A binder for this site on a pentapeptide repeat-containing protein from Chloroflexota had to satisfy a chemically mixed surface, where acidic and basic side chains lay among amides and exposed tyrosine rings. Burying any polar group there would cost it water, a loss that a well-placed partner could repay. All structures and outcomes described here were computed, so statements about binding are predictions with no affinity measurements behind them.

Target sequence: MNKNHLEIILKSDFKDIENWHEQNQYEELDLSGAFFSGKDFSKFDFSRSILDHSTFIDCNLDETVFNSVKFRNATIENVSAKKSIFNRTNFFNSNLKNIDFYGSKFYRCVFTDAKIENISLKSTALYKVSWPATFNHLAN

Starting design, a helical minibinder of 75 residues: MSELEKDFRRFLRENRDKIPSYKFGTALHSFMYFAEMKHGLESEEVYKIILRVAERVNEEAARKLKIIKKWLFNY

Structure prediction before any mutation:
């Protein structure tokens, strides 16, 4: 975890995050282990963030970008993530519960060993997504 | 010139304003998906071709492709 990165995420709106990316092009946000509850992160660009072991509970992630994001061993629960982009996003061994992914795009994402309960994949685009063996994505 | 090379040259023209911006990285992720799907190529092969094109026509795009390479293939 980089505490300065966490402070920036917590005090910023999505426009402030865009400005941060312009000033720090292609730097990784180290948010490993961060705990987020009840946050509105809609339209944020989290690209290249390390969110391993993080927690998102009761958050809004609508219209958010997660290109090359790591969510290994993360917990994501009671989250709206509509019309979001997940390109090369790694959800290895994550806990995913009560998530609405309506209209989102998943390209080359990894959900290996993820524990998935009650997610919506309605109107999603899926390309080369690795699902856990126990999950039937066609039923969701 | 292959169809992929033509596609990428068009991509660079259409996204010229994004090339100096961090938003070029997001546009490149979208192009990689499009190219892999359309041309039946793996990510590394697409990258190799588009880097060669960028080196010929846009030095800044080529530099950024080299910087972001590690995220174009990682999970």
């Amino acid at each position: 975890m980089n505490k300065n990165h966490l402070e920036i995420i917590l005090k910023s709106d999505f426009k402030d995050i865009e400005n941060w990316h312009e000033q720090n092009q292609y730097e990784e946000l180290d948010l490993s282990g961060a705990f987020f509850s009840g946050k509105d992160f809609s339209k944020f660009d989290f690209s290249r963030s390390i969110l391993d072991h993080s927690t998102f509970i009761d958050c809004n992630l609508d219209e958010t970008v997660f290109n090359s994001v790591k969510f290994r061993n993360a917990t994501i629960e009671n989250v709206s993530a509509k019309k979001s982009i997940f390109n090369r996003t790694n959800f290895f061994n994550s806990n995913l519960k009560n998530i609405d992914f309506y209209g989102s795009k998943f390209y080359r994402c990894v959900f290996t060993d993820a524990k998935i309960e009650n997610i919506s994949l309605k109107s999603t685009a899926l390309y080369k997504v690795s699902w856990p063996a126990t999950f039937n994505h066609l039923a969701n | 010139m292959s169809e992929l090379e033509k596609d990428f040259r068009r991509f660079l023209r259409e996204n010229r304003d994004k090339i100096p911006s961090y938003k070029f990285g997001t546009a490149l992720h979208s192009f990689m998906y499009f190219a892999e799907m359309k041309h039946g190529l793996e990510s590394e092969e697409v990258y190799k071709i588009i880097l060669r094109v960028a080196e010929r026509v846009n030095e800044e795009a080529a530099r950024k492709l080299k910087i972001i390479k590690k995220w174009l293939f990682n999970y």

Each variant was made from, and compared with, the best design so far. Substitutions always refer to the binder.

Met37 to Lys, in the second helix, improved the modelled interface and was carried forward. Both side chains lay against the target's Tyr127, so the contacts did not explain the gain. Lysine may have preserved the hydrocarbon contact while offering a tip better suited to water.

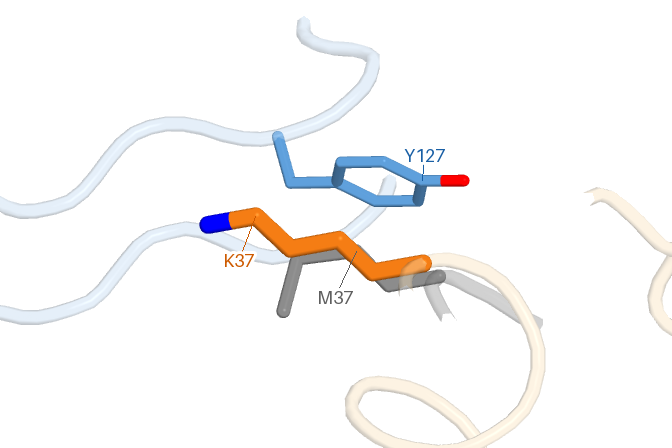
Met37 to Lys beside the target's Tyr127, with the old side chain in gray, the new one in orange and target residues in blue. Here and below, any dashes link polar atoms that lie close in one sampled model; some don't hold up in repeat predictions, and the text doesn't count them.

With Ser21 to Asp and Glu36 to Gln, the modelled interface deteriorated sharply, and no reliable pose emerged. Ser21, in a loop, had hydrogen-bonded to the target's Glu22, which aspartate might repel. Glu36, in the second helix, had formed salt bridges with the target's Arg88 and Arg108, hydrogen-bonded to Tyr107 and rested against Tyr107 and Tyr127. Glutamine kept its shape but lacked its charge. Either substitution could have been responsible.

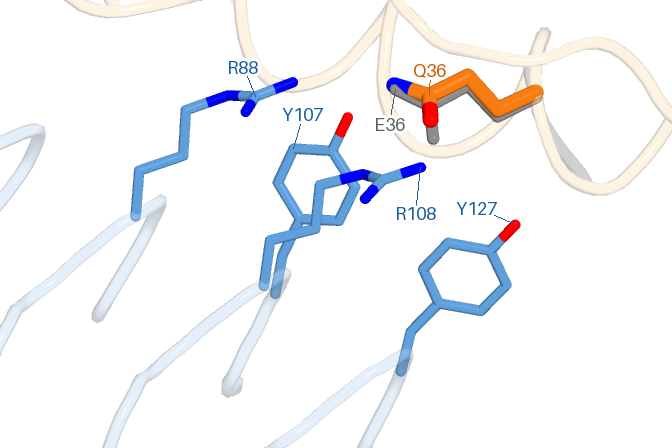
Glu36 to Gln, overlaid on the earlier pose, with the target's Arg88, Tyr107, Arg108 and Tyr127.

Combining Glu36 to Ile with Leu72 to Tyr also caused a large deterioration, leaving the binder's position uncertain. Isoleucine could not pair with the arginines. Leu72, in the fourth helix, had made a backbone hydrogen bond to the target's Arg88, and the effect of a bulky ring there could not be separated out.

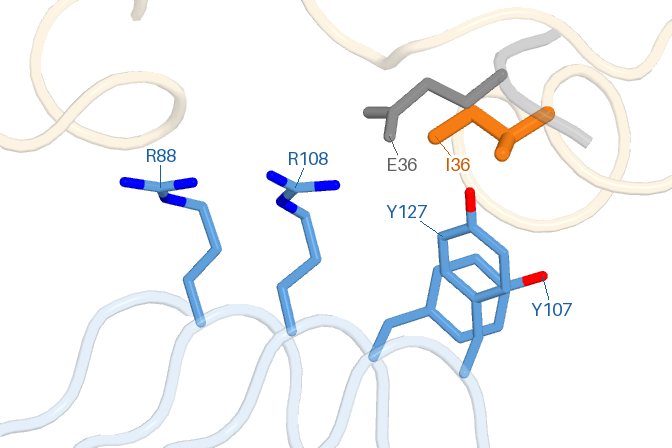
Glu36 to Ile among the target's Arg88, Tyr107, Arg108 and Tyr127.

When Glu36 to Tyr was tested alone, the modelled interface deteriorated. The ring lay against the target's Tyr127 and Lys128, but the salt bridges and the hydrogen bond to Tyr107 disappeared. Aromatic packing apparently could not replace them.

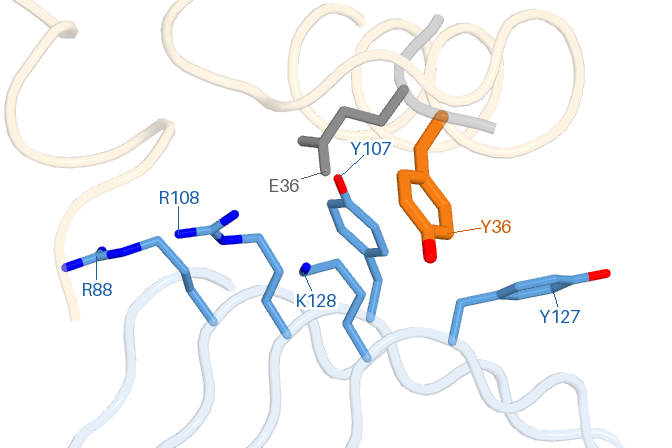
Glu36 to Tyr with the target's Arg88, Tyr107, Arg108, Tyr127 and Lys128.

Tyr22 to Asn together with Glu36 to Arg brought a severe deterioration, with no dependable placement. The binder's Tyr22, in the second helix, had covered the target's Glu18, His21, Glu22 and Gln25, a patch that asparagine was probably too small to span. Arg36 meanwhile put positive charge where an acid had faced arginines.

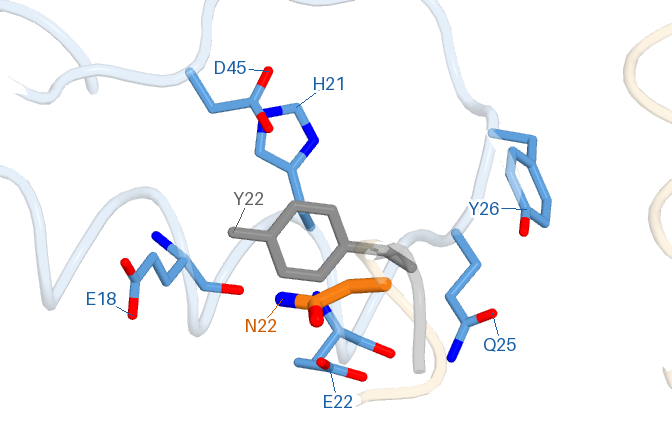
Tyr22 to Asn, overlaid on the earlier pose, near the target's Glu18, His21, Glu22 and Gln25.

Ile68 to Ala and Leu72 to Val left the modelled interface essentially unchanged and were not retained. In the fourth helix, Ala68 still touched the target's Tyr26, and Val72 kept the backbone bond to Arg88. Elsewhere, the binder's Met32 came against the target's Tyr107. The full bulk of the original side chains seemed dispensable.

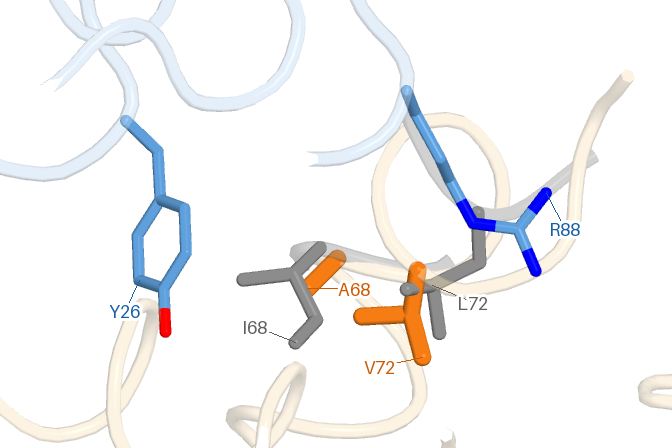
Leu72 to Val and Ile68 to Ala with the target's Tyr26 and Arg88.

On its own, Glu36 to Ile made the modelled interface deteriorate greatly, and no trustworthy pose remained. This substitution was therefore sufficient for a collapse like that seen alongside Tyr72. A branched hydrocarbon presumably left the target's arginines and Tyr107 hydroxyl without their polar partner.

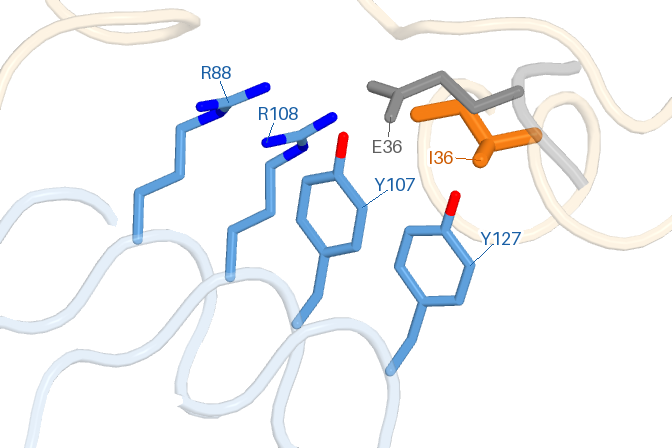
Glu36 to Ile facing the target's Arg88, Tyr107, Arg108 and Tyr127.

The variant carrying Trp71 to Phe and Tyr75 to Gln improved the modelled interface and became the best design so far. In the fourth helix, Phe71 preserved tryptophan's packing against the target's Glu28, Arg48 and Ser68 and its backbone bond to Ser68, but gave up Tyr26 and the hydrogen bond to Glu28. The terminal Tyr75 had rested on the target's Arg88 and Arg108, whereas glutamine only grazed Lys70 and Asn90. The binder's Tyr22 gained a backbone bond to Glu22, and Glu36 lost its salt bridge to Arg88. These changes, mostly losses, offered no clear explanation, and neither substitution could be credited alone.

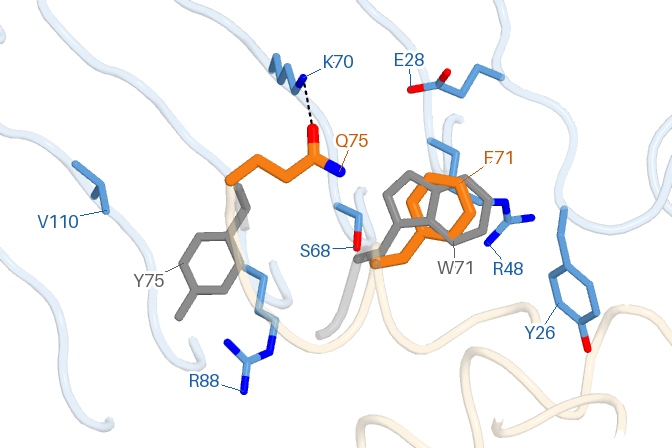
Trp71 to Phe and Tyr75 to Gln with the target's Tyr26, Glu28, Arg48, Ser68, Lys70 and Arg88.

Glu36 to Trp, paired with Phe73 to Asp, produced a marked deterioration. Like tyrosine before it, tryptophan lay against the target's Tyr127 and Lys128 while forfeiting the polar links to Tyr107 and Arg108. In the fourth helix, Asp73 made a backbone bond to Arg88, which phenylalanine had only brushed. Losing the acid at position 36 plausibly contributed.

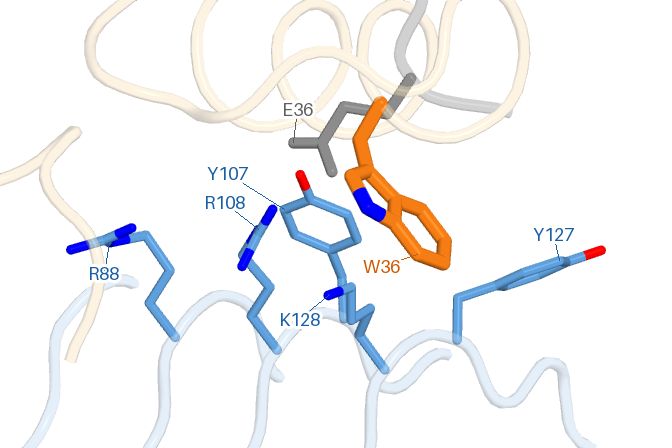
Glu36 to Trp near the target's Tyr107, Arg108, Tyr127 and Lys128.

After Lys64 to Tyr and Phe73 to Gly, the modelled interface deteriorated so far that the pose became unreliable. Lys64, in the fourth helix, had hydrogen-bonded to the target's Gln25 and lain along Tyr26. A rigid ring may have been unable to do both, while glycine could have loosened the helix.

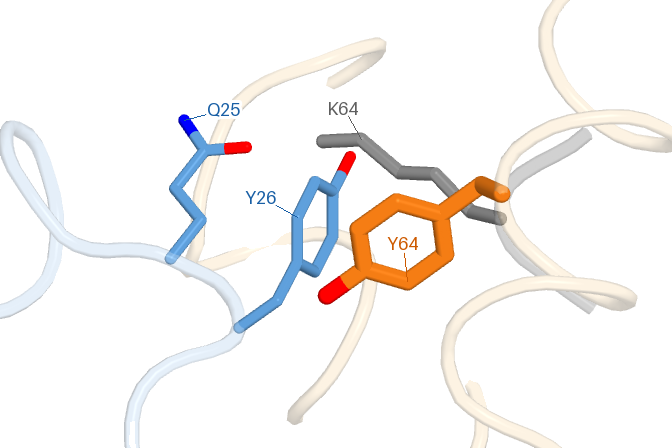
Lys64 to Tyr beside the target's Gln25 and Tyr26.

Lys37 to Gln with Leu72 to Gly likewise gave a large deterioration and no credible pose. Glutamine shortened the side chain that had met the target's Tyr127. Glycine could in principle keep the backbone bond to Arg88, but its flexibility may have unsettled a position that had tolerated valine.

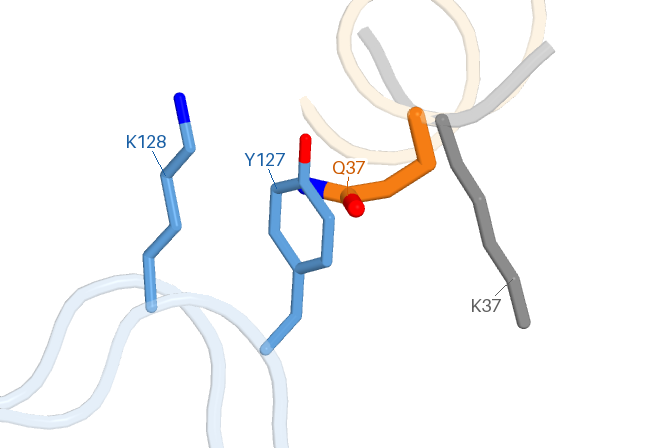
Lys37 to Gln, overlaid on the earlier pose, with the target's Tyr127 and Lys128.

Under Phe24 to Leu and Phe71 to Ala, the modelled interface deteriorated substantially. Position 24, in the second helix, lost its faint contact with the target's Tyr26. Ala71 touched Tyr26 and Arg48 and kept the backbone bond to Ser68, but no longer packed against Glu28 or Ser68. The binder shifted, breaking the bonds from its Pro20 and Ser21 to the target's Gln25 and Glu22. One or both rings may have helped to hold the original orientation.

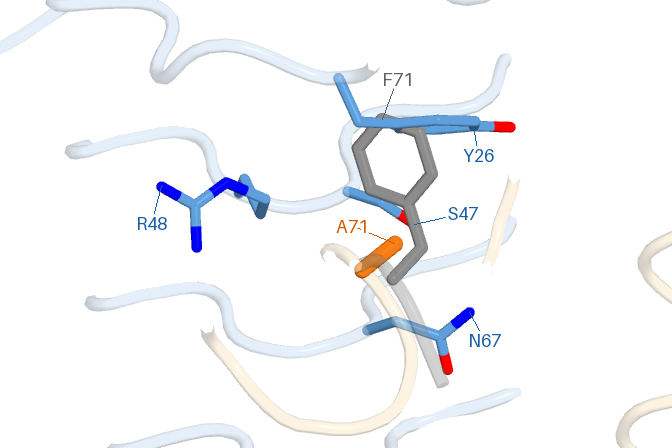
Phe71 to Ala, with the old binder overlaid on the new pose, near the target's Tyr26, Ser47, Arg48 and Asn67.

For Pro20 to Ala with His29 to Asn, the modelled interface improved, and both substitutions were kept. Ala20 maintained the loop's backbone bond to the target's Gln25. In the second helix, His29 had lain against the target's Asn67, Asn87 and Arg88, whereas asparagine packed against Asn87 and Tyr107 and hydrogen-bonded to Arg88. The compact amide may have fitted this polar surface better, although its contribution was not isolated.

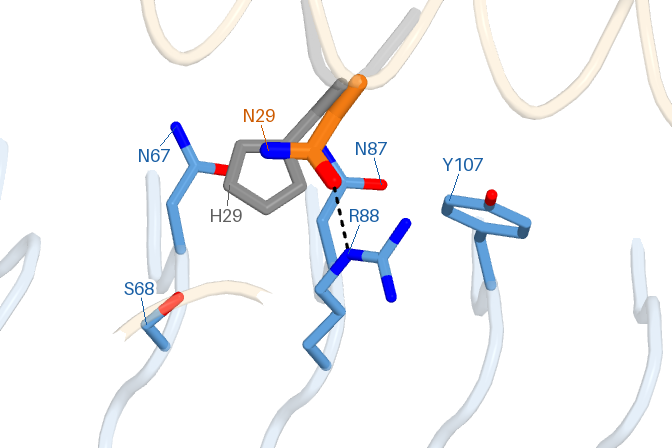
His29 to Asn among the target's Asn67, Ser68, Asn87, Arg88 and Tyr107.

A steep deterioration followed Ala20 to Gly and Ser21 to Glu. The backbone bond to the target's Gln25 survived, but Glu21 merely skimmed Glu22 and Gln25, losing serine's hydrogen bond. As with aspartate earlier, repulsion from the target's Glu22 was plausible, and glycine may also have slackened the loop.

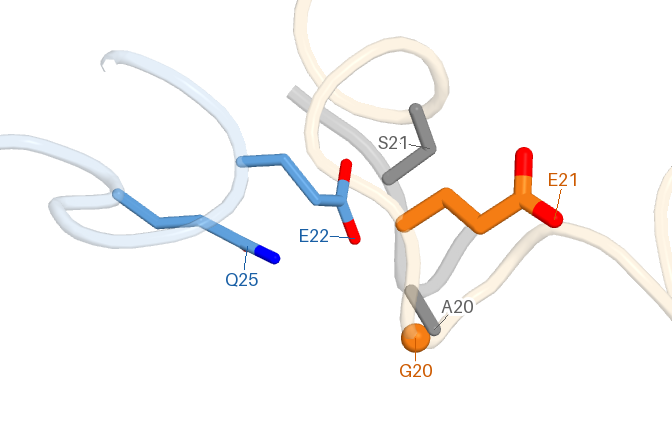
Ser21 to Glu and Ala20 to Gly beside the target's Glu22 and Gln25.

Thr26 to Asn, combined with the reversion of Phe71 to Trp, made the modelled interface deteriorate. In the second helix, Thr26 had hydrogen-bonded to the target's Asn67, and asparagine added Asp45 and Ser47. Tryptophan regained Tyr26 and its bond to Glu28. These additions did not explain the decline, though the loss of the binder's Asn29 packing against Tyr107 suggested a cost elsewhere.

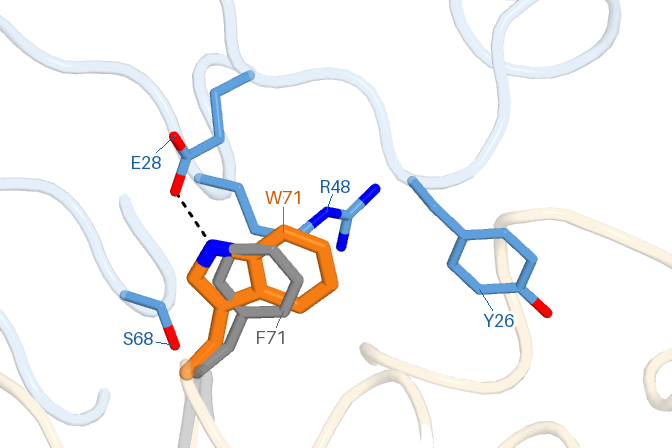
Phe71 to Trp with the target's Tyr26, Glu28, Arg48 and Ser68.

The single substitution Tyr33 to Asp led to a large deterioration. Tyr33, in the second helix, had packed against the target's Tyr107 and Tyr127. Aspartate still touched Tyr107 and gained a hydrogen bond to Asn87 and a salt bridge to Arg88, but left Tyr127. The binder's Asn29 and Glu36 also lost their hydrogen bonds to Arg88 and Tyr107, respectively. The ring apparently provided support that a new charge pair could not replace.

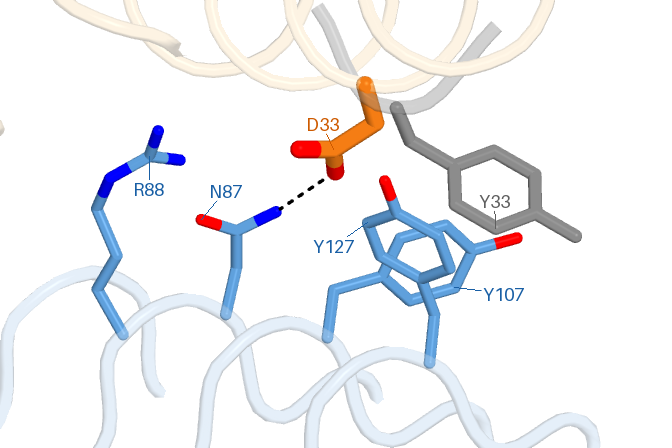
Tyr33 to Asp with the target's Asn87, Arg88, Tyr107 and Tyr127.

With Ala20 to Tyr and Tyr22 to Leu, the modelled interface deteriorated heavily. Tyr20 retained the backbone bond to the target's Gln25. Leu22 touched His21, Gln25 and Tyr26, but lost Glu18, Glu22 and the backbone bonds that tyrosine had made. Together with the Asn22 variant, this suggested a need for a broad ring, though neither substitution at this position was tested alone.

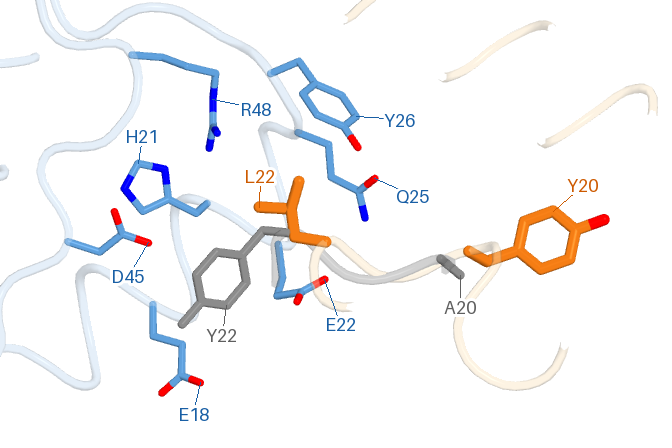
Tyr22 to Leu and Ala20 to Tyr near the target's Glu18, His21, Glu22, Gln25 and Tyr26.

Introducing Lys64 to Ile and Leu72 to Met resulted in a pronounced deterioration. Met72 reproduced leucine's packing and backbone bond with the target's Arg88. Ile64 stayed against Tyr26 but could not hydrogen-bond to Gln25, making it the likelier cause. The binder's Thr26 and Asn29 also lost hydrogen bonds.

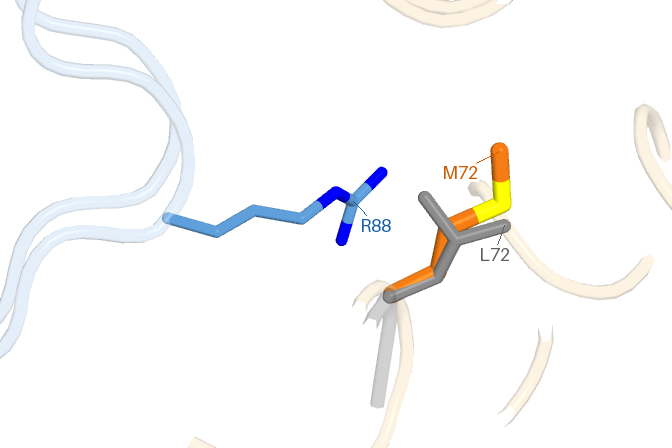
Leu72 to Met beside the target's Arg88.

Lys18 to Leu, in the first helix, made no appreciable difference to the modelled interface and was not adopted. Neither side chain maintained contact with the target, which probably accounted for the tolerance.

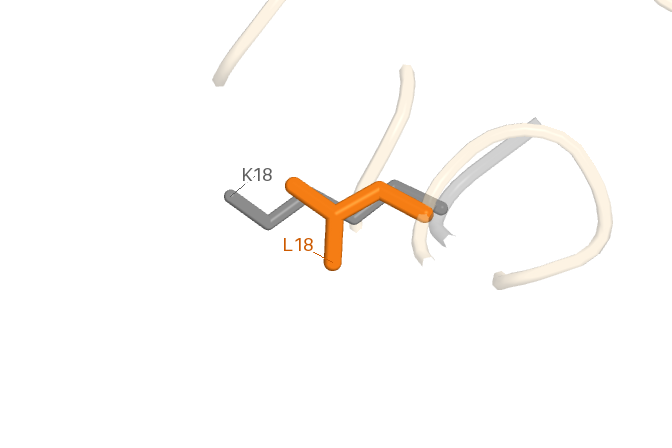
Lys18 to Leu, with no target residue near enough to be drawn.

The best design overall thus carried Pro20 to Ala, His29 to Asn, Met37 to Lys, Trp71 to Phe and Tyr75 to Gln. Its modelled interface was greatly improved over the start and was predicted with confidence. In this complex, Gln75 had come to hydrogen-bond with the backbone of the target's Arg88 and Arg108.

Final design: MSELEKDFRRFLRENRDKIASYKFGTALNSFMYFAEKKHGLESEEVYKIILRVAERVNEEAARKLKIIKKFLFNQ

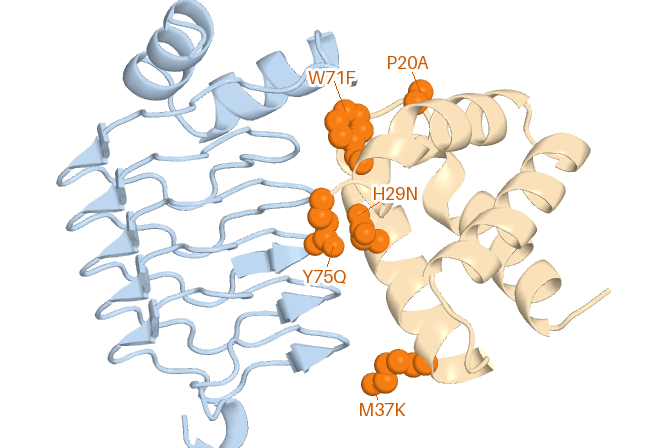
The final complex, with the target in pale blue, the binder in pale orange and side chains differing from the start as orange spheres.

The predictions most clearly favored an acid at binder position 36, facing the target's Arg108 and Lys128, and an aromatic ring at 33 against Tyr107 and Tyr127, with lysine at 37 alongside. On the weaker evidence of paired substitutions, they favored tyrosine at 22 over the target's Glu18, His21, Glu22 and Gln25, serine at 21, a compact amide at 29 near Arg88, lysine at 64 reaching Gln25, and phenylalanine at 71 against Glu28 and Arg48. Positions 68 and 72 tolerated smaller hydrocarbon side chains. The changes to avoid were removing the acid at 36 or the ring at 33 and, less certainly, placing an acid at 21 or glycine at 20, 72 or 73. Extra hydrogen bonds were not favored when they came at the expense of established packing.